Side-chain swaps in an antibody against a DUF1883 protein

The target is a DUF1883 domain-containing protein from Alkalicoccus: MIMKYRYVERYLYKGQRVEVYLDGEAKVLMMDITNFRKYREEKPCDYYGGKVKISPAHLKVPHNGFWYIVVESPVKKETIHYTVSIY

The starting antibody Fv, numbered sequentially along each chain, is: VH: EVQLVESGGGLVKPGGSLRLSCAASGFTISKLFMNWVRQAPGKGLEWVGRINVQSNGAPTDYAAPVKGRFTISRDDSKNTLYLQMNSLKSEDTAVYYCTTDPEILSDTDDFQYWGQGTLVTVSS VL: QSVLTQPPSVSGAPGQRVTISCTGSSSNIEFFGMVYWYQQLPGTAPKLIIYGDDERPSGVPDRFSASKSGPSASLAITGLQAEDEADYYCQSNDDSEGGVKVFGTGTKVTVL

All structures and binding effects described here are computed predictions, not measurements.

The first candidate is heavy-chain Thr108→Glu + light-chain Met34→Leu. Thr108, in CDR-H3, has no stable contact, while Met34, in CDR-L1, rests against target Ile33, Phe36, Arg40 and Tyr68. Bearing these swaps, the binder is predicted to bind more strongly, and it becomes the incumbent. Glu108 also stays free, Leu34 keeps all but the Arg40 contact, and light-chain Glu55 gains a hydrogen bond to target Tyr7. Leucine, less flexible than methionine, may suit this greasy patch, but neither swap can be credited alone.

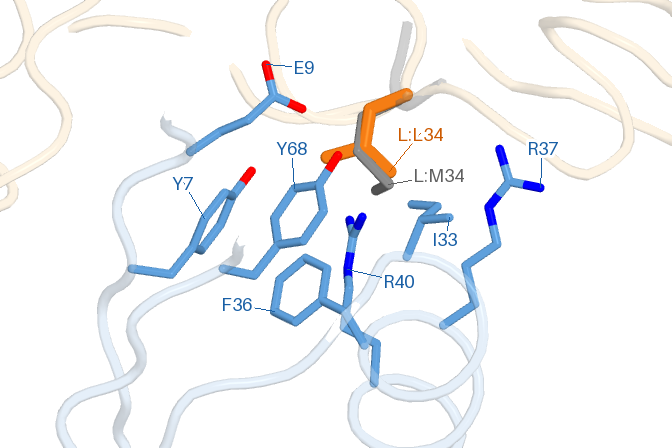
Light-chain Met34→Leu near target Ile33, Phe36, Arg40 and Tyr68, with the old side chain gray, the new one orange and target residues blue. Here and below, any dashes link polar atoms that lie close in one sampled model; some don't hold up in repeat predictions, and the text doesn't count them.

Next is heavy-chain Ser55→Tyr + Asn56→Arg. These CDR-H2 residues lie against target Tyr87 and Gln16, respectively. The binder bearing them is predicted to underperform the incumbent by a wide margin. It finds no reliable docking arrangement, so its contacts cannot be read, though the larger side chains may crowd the loop.

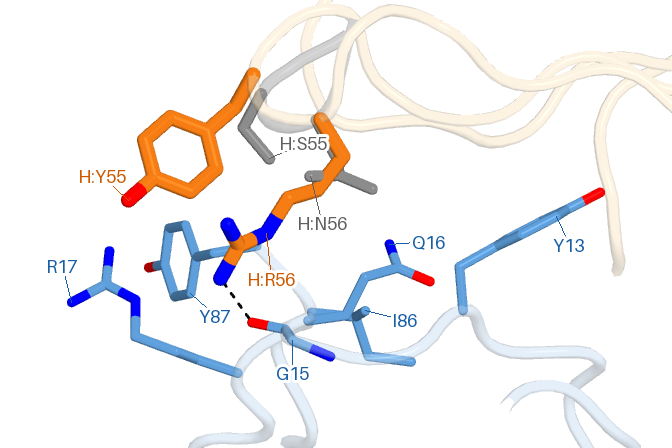
Heavy-chain Ser55→Tyr + Asn56→Arg near target Gln16, Arg17 and Tyr87.

Light-chain Glu55→Asp shortens a CDR-L2 residue that hydrogen-bonds to target Tyr7 and forms a salt bridge with target Arg40. This variant is a weaker predicted binder than the incumbent. The salt bridge survives but the hydrogen bond goes, suggesting that reach matters here as well as charge.

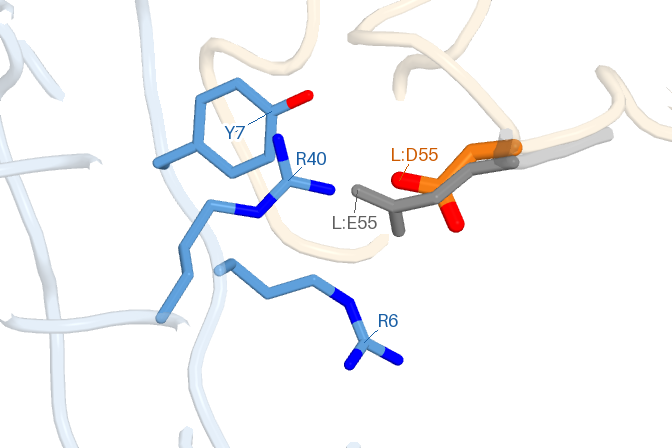
Light-chain Glu55→Asp near target Arg6, Tyr7 and Arg40.

Heavy-chain Pro102→Leu alters a CDR-H3 residue whose backbone hydrogen-bonds to target Arg10. Our model suggests that the swap enhances recognition, and it joins Glu108 and Leu34 in the new incumbent. Leu102 keeps that bond and adds no contact itself. However, heavy-chain Ile104 now packs against target Tyr82, Leu105 pairs backbones with the same tyrosine, and Asn52 bonds to the backbone of target Tyr11. Light-chain Ile29 lets go of target Arg37, and Glu55 of target Tyr7 and Arg40. Removing proline's constraining ring probably lets the loop settle into a better fit.

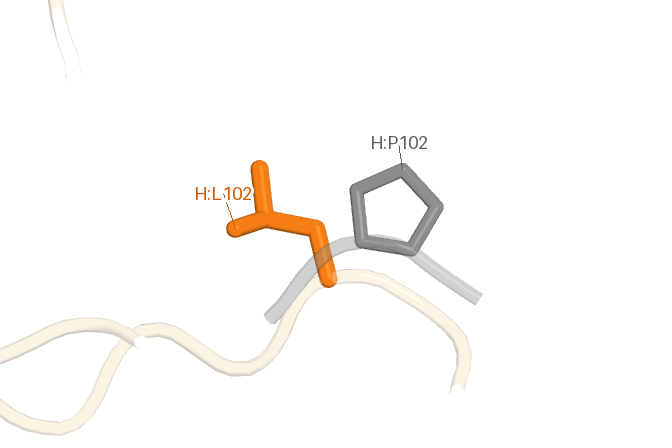
Heavy-chain Pro102→Leu, with no target residue near enough to draw.

Heavy-chain Arg50→Leu + light-chain Asn93→Leu replaces two polar residues. Arg50, in CDR-H2, leans on target Tyr11, while Asn93, in CDR-L3, hydrogen-bonds to target Glu9 and touches Phe66. With these swaps, the binder is expected to bind less strongly. Leu50 loses hold of Tyr11, and Leu93 touches both of its neighbors but cannot hydrogen-bond to Glu9. Either loss could be responsible.

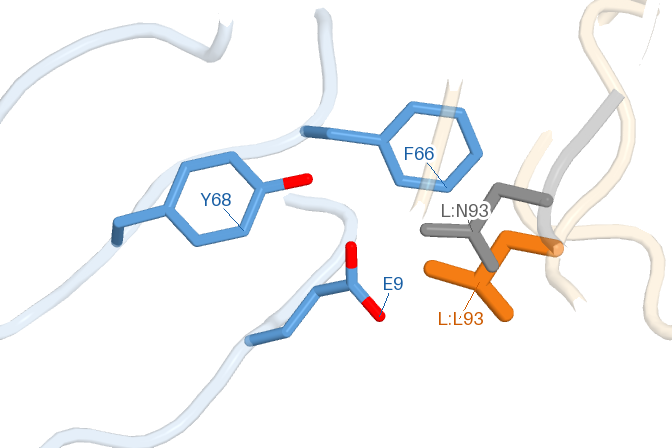
Light-chain Asn93→Leu near target Glu9, Phe66 and Tyr68.

In heavy-chain Glu108→Tyr + light-chain Asp54→Glu, the outgoing glutamate grazes target Thr79, and the aspartate, in CDR-L2, pairs with target Arg40. The modelled binder performs much like the incumbent, which stays. Tyr108 packs against Thr79, while Glu54 loses the salt bridge. The effects may cancel, or both may be small.

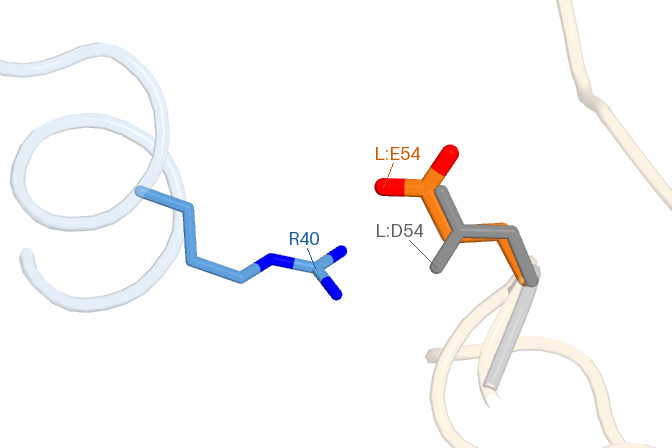
Light-chain Asp54→Glu near target Arg40.

Light-chain Phe32→Ile removes a CDR-L1 ring that rests on target Phe66. The variant is computed to be a weaker binder than the incumbent. Ile32 leaves Phe66 and only brushes target Ile33, Arg37 and Tyr68. Being hydrophobic is apparently not enough, and the ring's length and flat face probably matter.

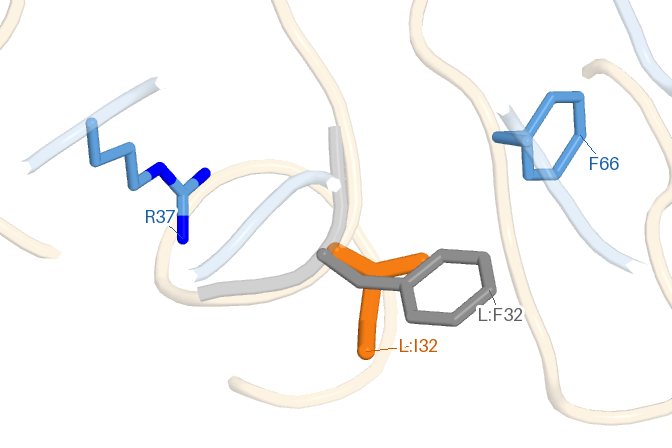
Light-chain Phe32→Ile near target Arg37 and Phe66.

Heavy-chain Leu102→Gln + light-chain Phe32→Glu changes that ring again, along with the residue whose backbone binds target Arg10. Our model suggests that the pair hinders recognition. Gln102 keeps the backbone bond, but Glu32 abandons target Phe66 and scarcely reaches Tyr68. This fits a need for the ring, although the glutamine may share the blame.

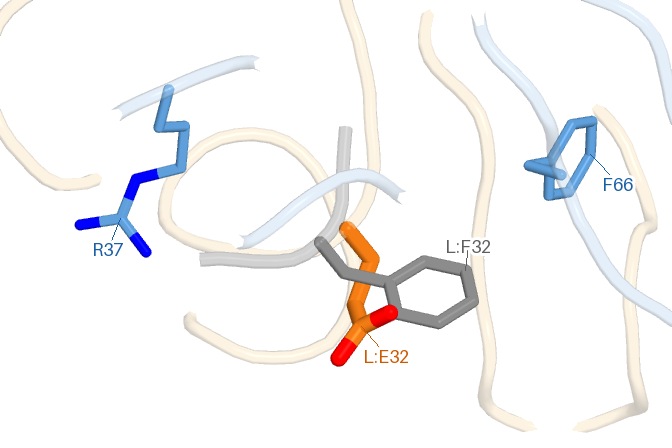
Light-chain Phe32→Glu near target Arg37 and Phe66.

Heavy-chain Leu105→Tyr enlarges the CDR-H3 residue that pairs backbones with target Tyr82. Bearing it, the binder has essentially unchanged predicted strength, and the incumbent stays. The backbone bond persists, though heavy-chain Ile104 slips off Tyr82. A main-chain contact can tolerate different side chains, which may explain the indifference.

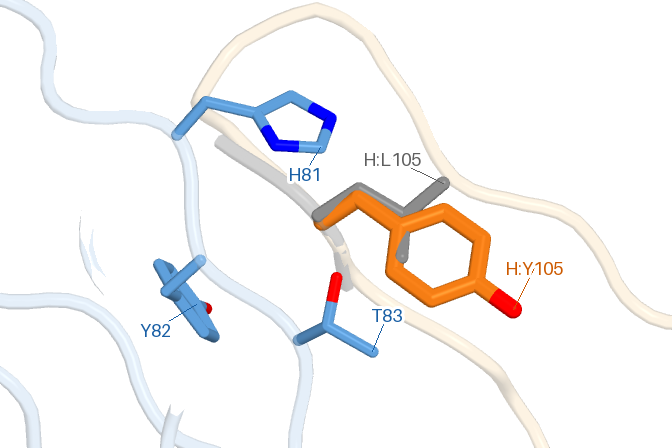
Heavy-chain Leu105→Tyr near target His81, Tyr82 and Thr83.

Next comes heavy-chain Asp107→Glu + light-chain Asn93→Ile. Asp107, in CDR-H3, forms a salt bridge with target Lys4 and touches Thr79, while Asn93 bonds to target Glu9 beside Phe66. The binder bearing both is predicted to underperform the incumbent. Glu107 preserves its contacts and adds target Arg6. Ile93 keeps its packing but loses the hydrogen bond, and light-chain Gly98 loses its backbone bond to target Tyr11. That makes position 93 the likelier culprit.

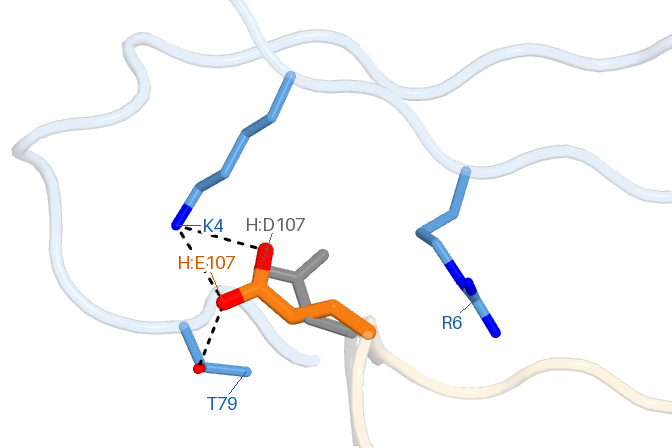
Heavy-chain Asp107→Glu near target Lys4, Arg6 and Thr79.

Heavy-chain Ser55→Asp + light-chain Gly99→Leu changes the serine against target Tyr87 and a CDR-L3 glycine that skims target Tyr11 and Phe66. This variant is a far weaker predicted binder than the incumbent. Asp55 still meets Tyr87, and Leu99 packs against both rings, but light-chain Phe32 loses Phe66 and heavy-chain Asn52 loses the Tyr11 backbone. The leucine may displace better contacts, though the added charge could also hurt.

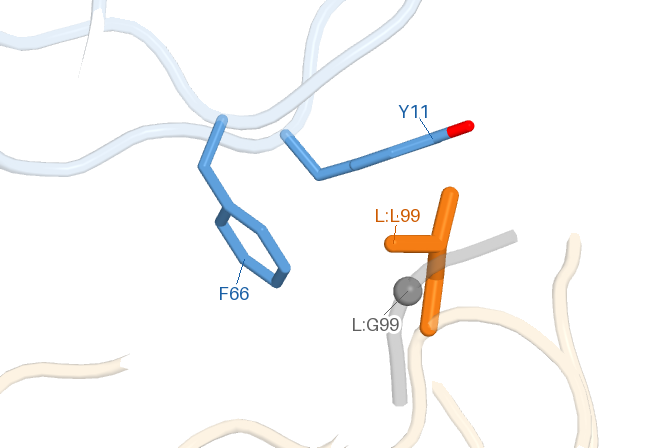
Light-chain Gly99→Leu near target Tyr11 and Phe66.

Heavy-chain Asp107→His + light-chain Tyr51→Glu replaces the partner of target Lys4 and Thr79, and a framework tyrosine that hydrogen-bonds to target Arg6 and packs against Tyr7. Our model suggests that these swaps hinder recognition. His107 touches target Lys4, Tyr5 and Arg6 and bonds to Arg6 and Ser73, but forms no salt bridge. Glu51 pairs with Arg6 but gives up Tyr7, and light-chain Glu55 loses its own Arg6 bridge. The new contacts seemingly fail to repay those lost.

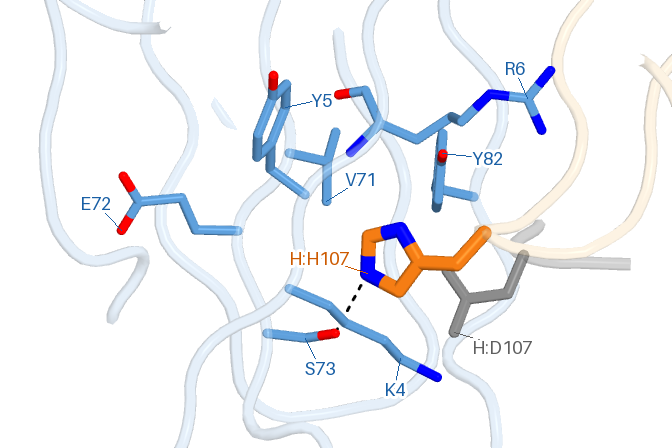
Heavy-chain Asp107→His near target Lys4, Tyr5, Arg6 and Ser73.

Light-chain Asn93→Val changes only the asparagine that bonds to target Glu9 and touches Phe66. With it, the binder is predicted to bind less strongly. Val93 retains Phe66 alone, and light-chain Gly98 again releases target Tyr11. Leucine, isoleucine and valine all lack a side-chain hydrogen-bond donor, so the bond to Glu9 is probably what asparagine contributes.

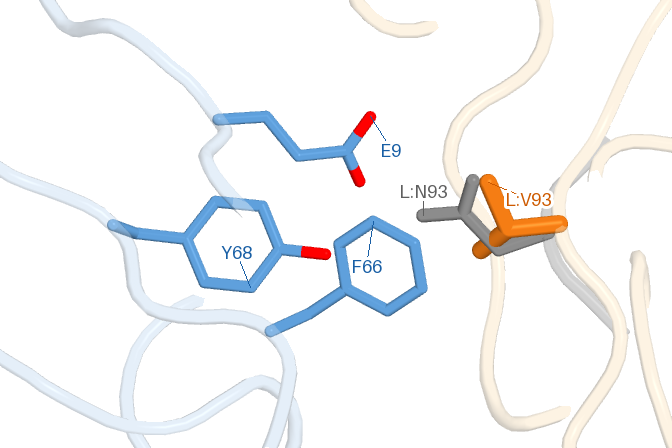
Light-chain Asn93→Val near target Glu9, Phe66 and Tyr68.

Heavy-chain Ser106→Phe enlarges a CDR-H3 residue lying against target His81. The binder bearing it underperforms the incumbent in the prediction. Phe106 makes only glancing contact with target Arg6, while heavy-chain Ile104 and Leu105 lose target Tyr82 and Asp107 loses its bridge to target Lys4. The bulky ring likely pushes this stretch of loop out of place.

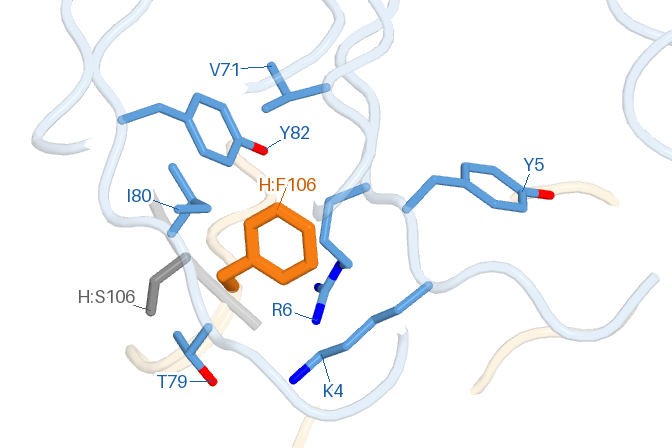
Heavy-chain Ser106→Phe near target Lys4, Arg6, Thr79 and Tyr82.

Heavy-chain Leu102→Phe revisits the position that binds target Arg10 through its backbone. The variant is expected to be a much weaker binder than the incumbent. That bond remains, but heavy-chain Asn52 loses the target Tyr11 backbone, Asp107 loses target Thr79, and light-chain Leu34 loses target Ile33. Other contacts appear, so these shifts hardly explain so large a drop. The side chain may matter mainly for loop shape.

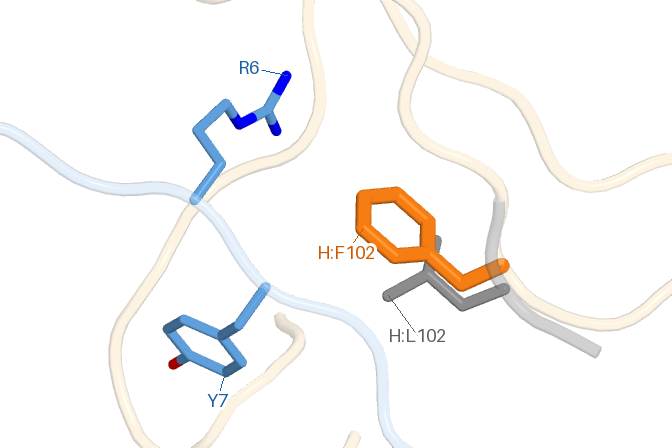
Heavy-chain Leu102→Phe near target Arg6 and Tyr7.

Heavy-chain Arg50→Lys + Leu102→Ile makes conservative swaps at residues contacting target Tyr11 and Arg10, respectively. Our model suggests that together they greatly hinder recognition. Both contacts persist, and although heavy-chain Asn52 loses its Tyr11 bond, the contacts do not account for the size of the effect. Isoleucine's branch next to the backbone could strain the loop, but lysine cannot be cleared.

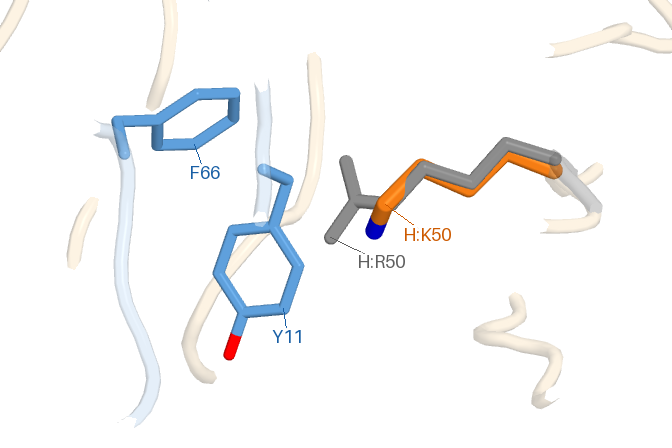
Heavy-chain Arg50→Lys near target Tyr11 and Phe66.

Light-chain Gly52→Glu adds a side chain where the CDR-L2 backbone hydrogen-bonds to target Arg40. Bearing it, the binder is predicted to bind far less strongly. Glu52 keeps that bond and both packs against and hydrogen-bonds to target Tyr7. But light-chain Tyr51 loses Tyr7, and heavy-chain Ile104 and Leu105 lose target Arg6 and Tyr82, respectively. Glycine probably leaves room, or permits a backbone shape, that its neighbors need.

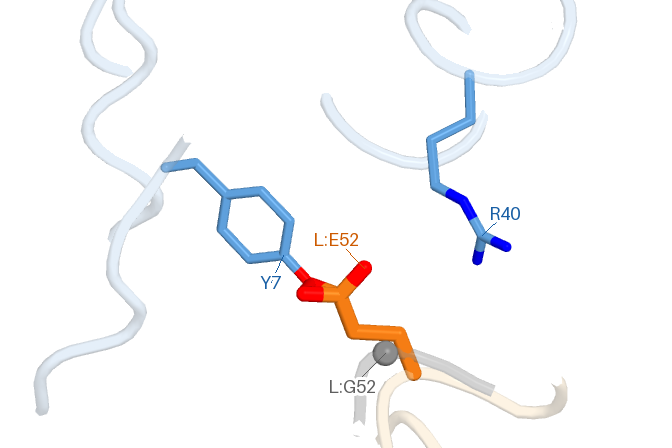
Light-chain Gly52→Glu near target Tyr7 and Arg40.

Heavy-chain Asp107→Trp + light-chain Leu34→Lys replaces the aspartate at target Lys4 and Thr79, and the leucine now nestled among target Tyr7, Ile33, Phe36 and Tyr68. The modelled binder falls far short of the incumbent. No trustworthy docking arrangement emerges. Burying a charge in a hydrophobic patch and trading a salt bridge for a bulky ring are both plausible causes.

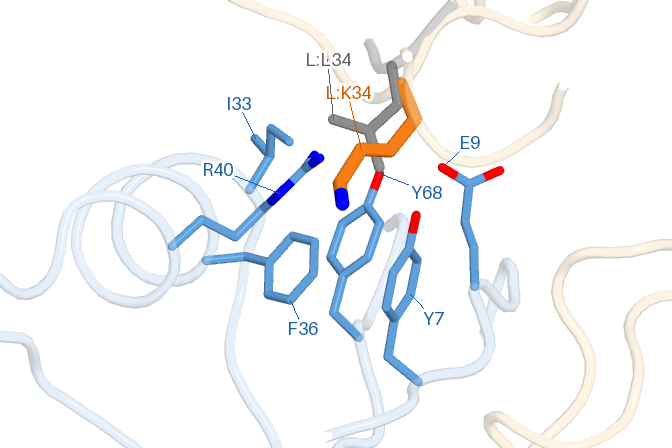
Light-chain Leu34→Lys, laid onto the earlier design's pose, near target Tyr7, Ile33, Phe36 and Tyr68.

The best design overall carries heavy-chain Pro102→Leu + Thr108→Glu + light-chain Met34→Leu. It is predicted to bind far better than the start, with a confidently modelled interface.

Its sequence is: VH: EVQLVESGGGLVKPGGSLRLSCAASGFTISKLFMNWVRQAPGKGLEWVGRINVQSNGAPTDYAAPVKGRFTISRDDSKNTLYLQMNSLKSEDTAVYYCTTDLEILSDEDDFQYWGQGTLVTVSS VL: QSVLTQPPSVSGAPGQRVTISCTGSSSNIEFFGLVYWYQQLPGTAPKLIIYGDDERPSGVPDRFSASKSGPSASLAITGLQAEDEADYYCQSNDDSEGGVKVFGTGTKVTVL

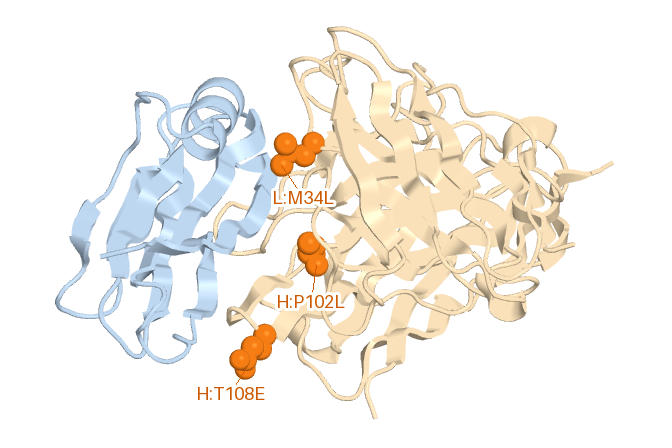
The whole final complex, with the target pale blue, the binder pale orange and side chains that differ from the start as orange spheres.

On the light chain, the predictions favor leucine at 34 against the target's Tyr7, Ile33, Phe36 and Tyr68, an aromatic ring at 32 against target Phe66, and asparagine at 93 to bond with target Glu9. They also favor glycine at 52 and the longer acid, glutamate, at 55, in a loop whose acidic residues face target Arg6 and Arg40.

On the heavy chain, they favor leucine at 102 and a small residue at 106, apparently so that CDR-H3 can lie along target Arg10 and Tyr82. Position 105 accepts leucine or tyrosine. Heavy-chain Phe33, against target Arg10, Leu12 and Ile86, and Glu103, paired with Arg10, also carry the interface but go untested. Evidence from paired swaps more tentatively supports keeping heavy-chain Arg50, Ser55, Asn56 and an acid at 107, along with light-chain Tyr51 and Gly99.

The predictions argue against bulk at heavy-chain 102 and 106, nonpolar replacements for light-chain Asn93, and probably charge at light-chain 34. Above all, they disfavor swaps that win a local contact while dislodging the contacts around it.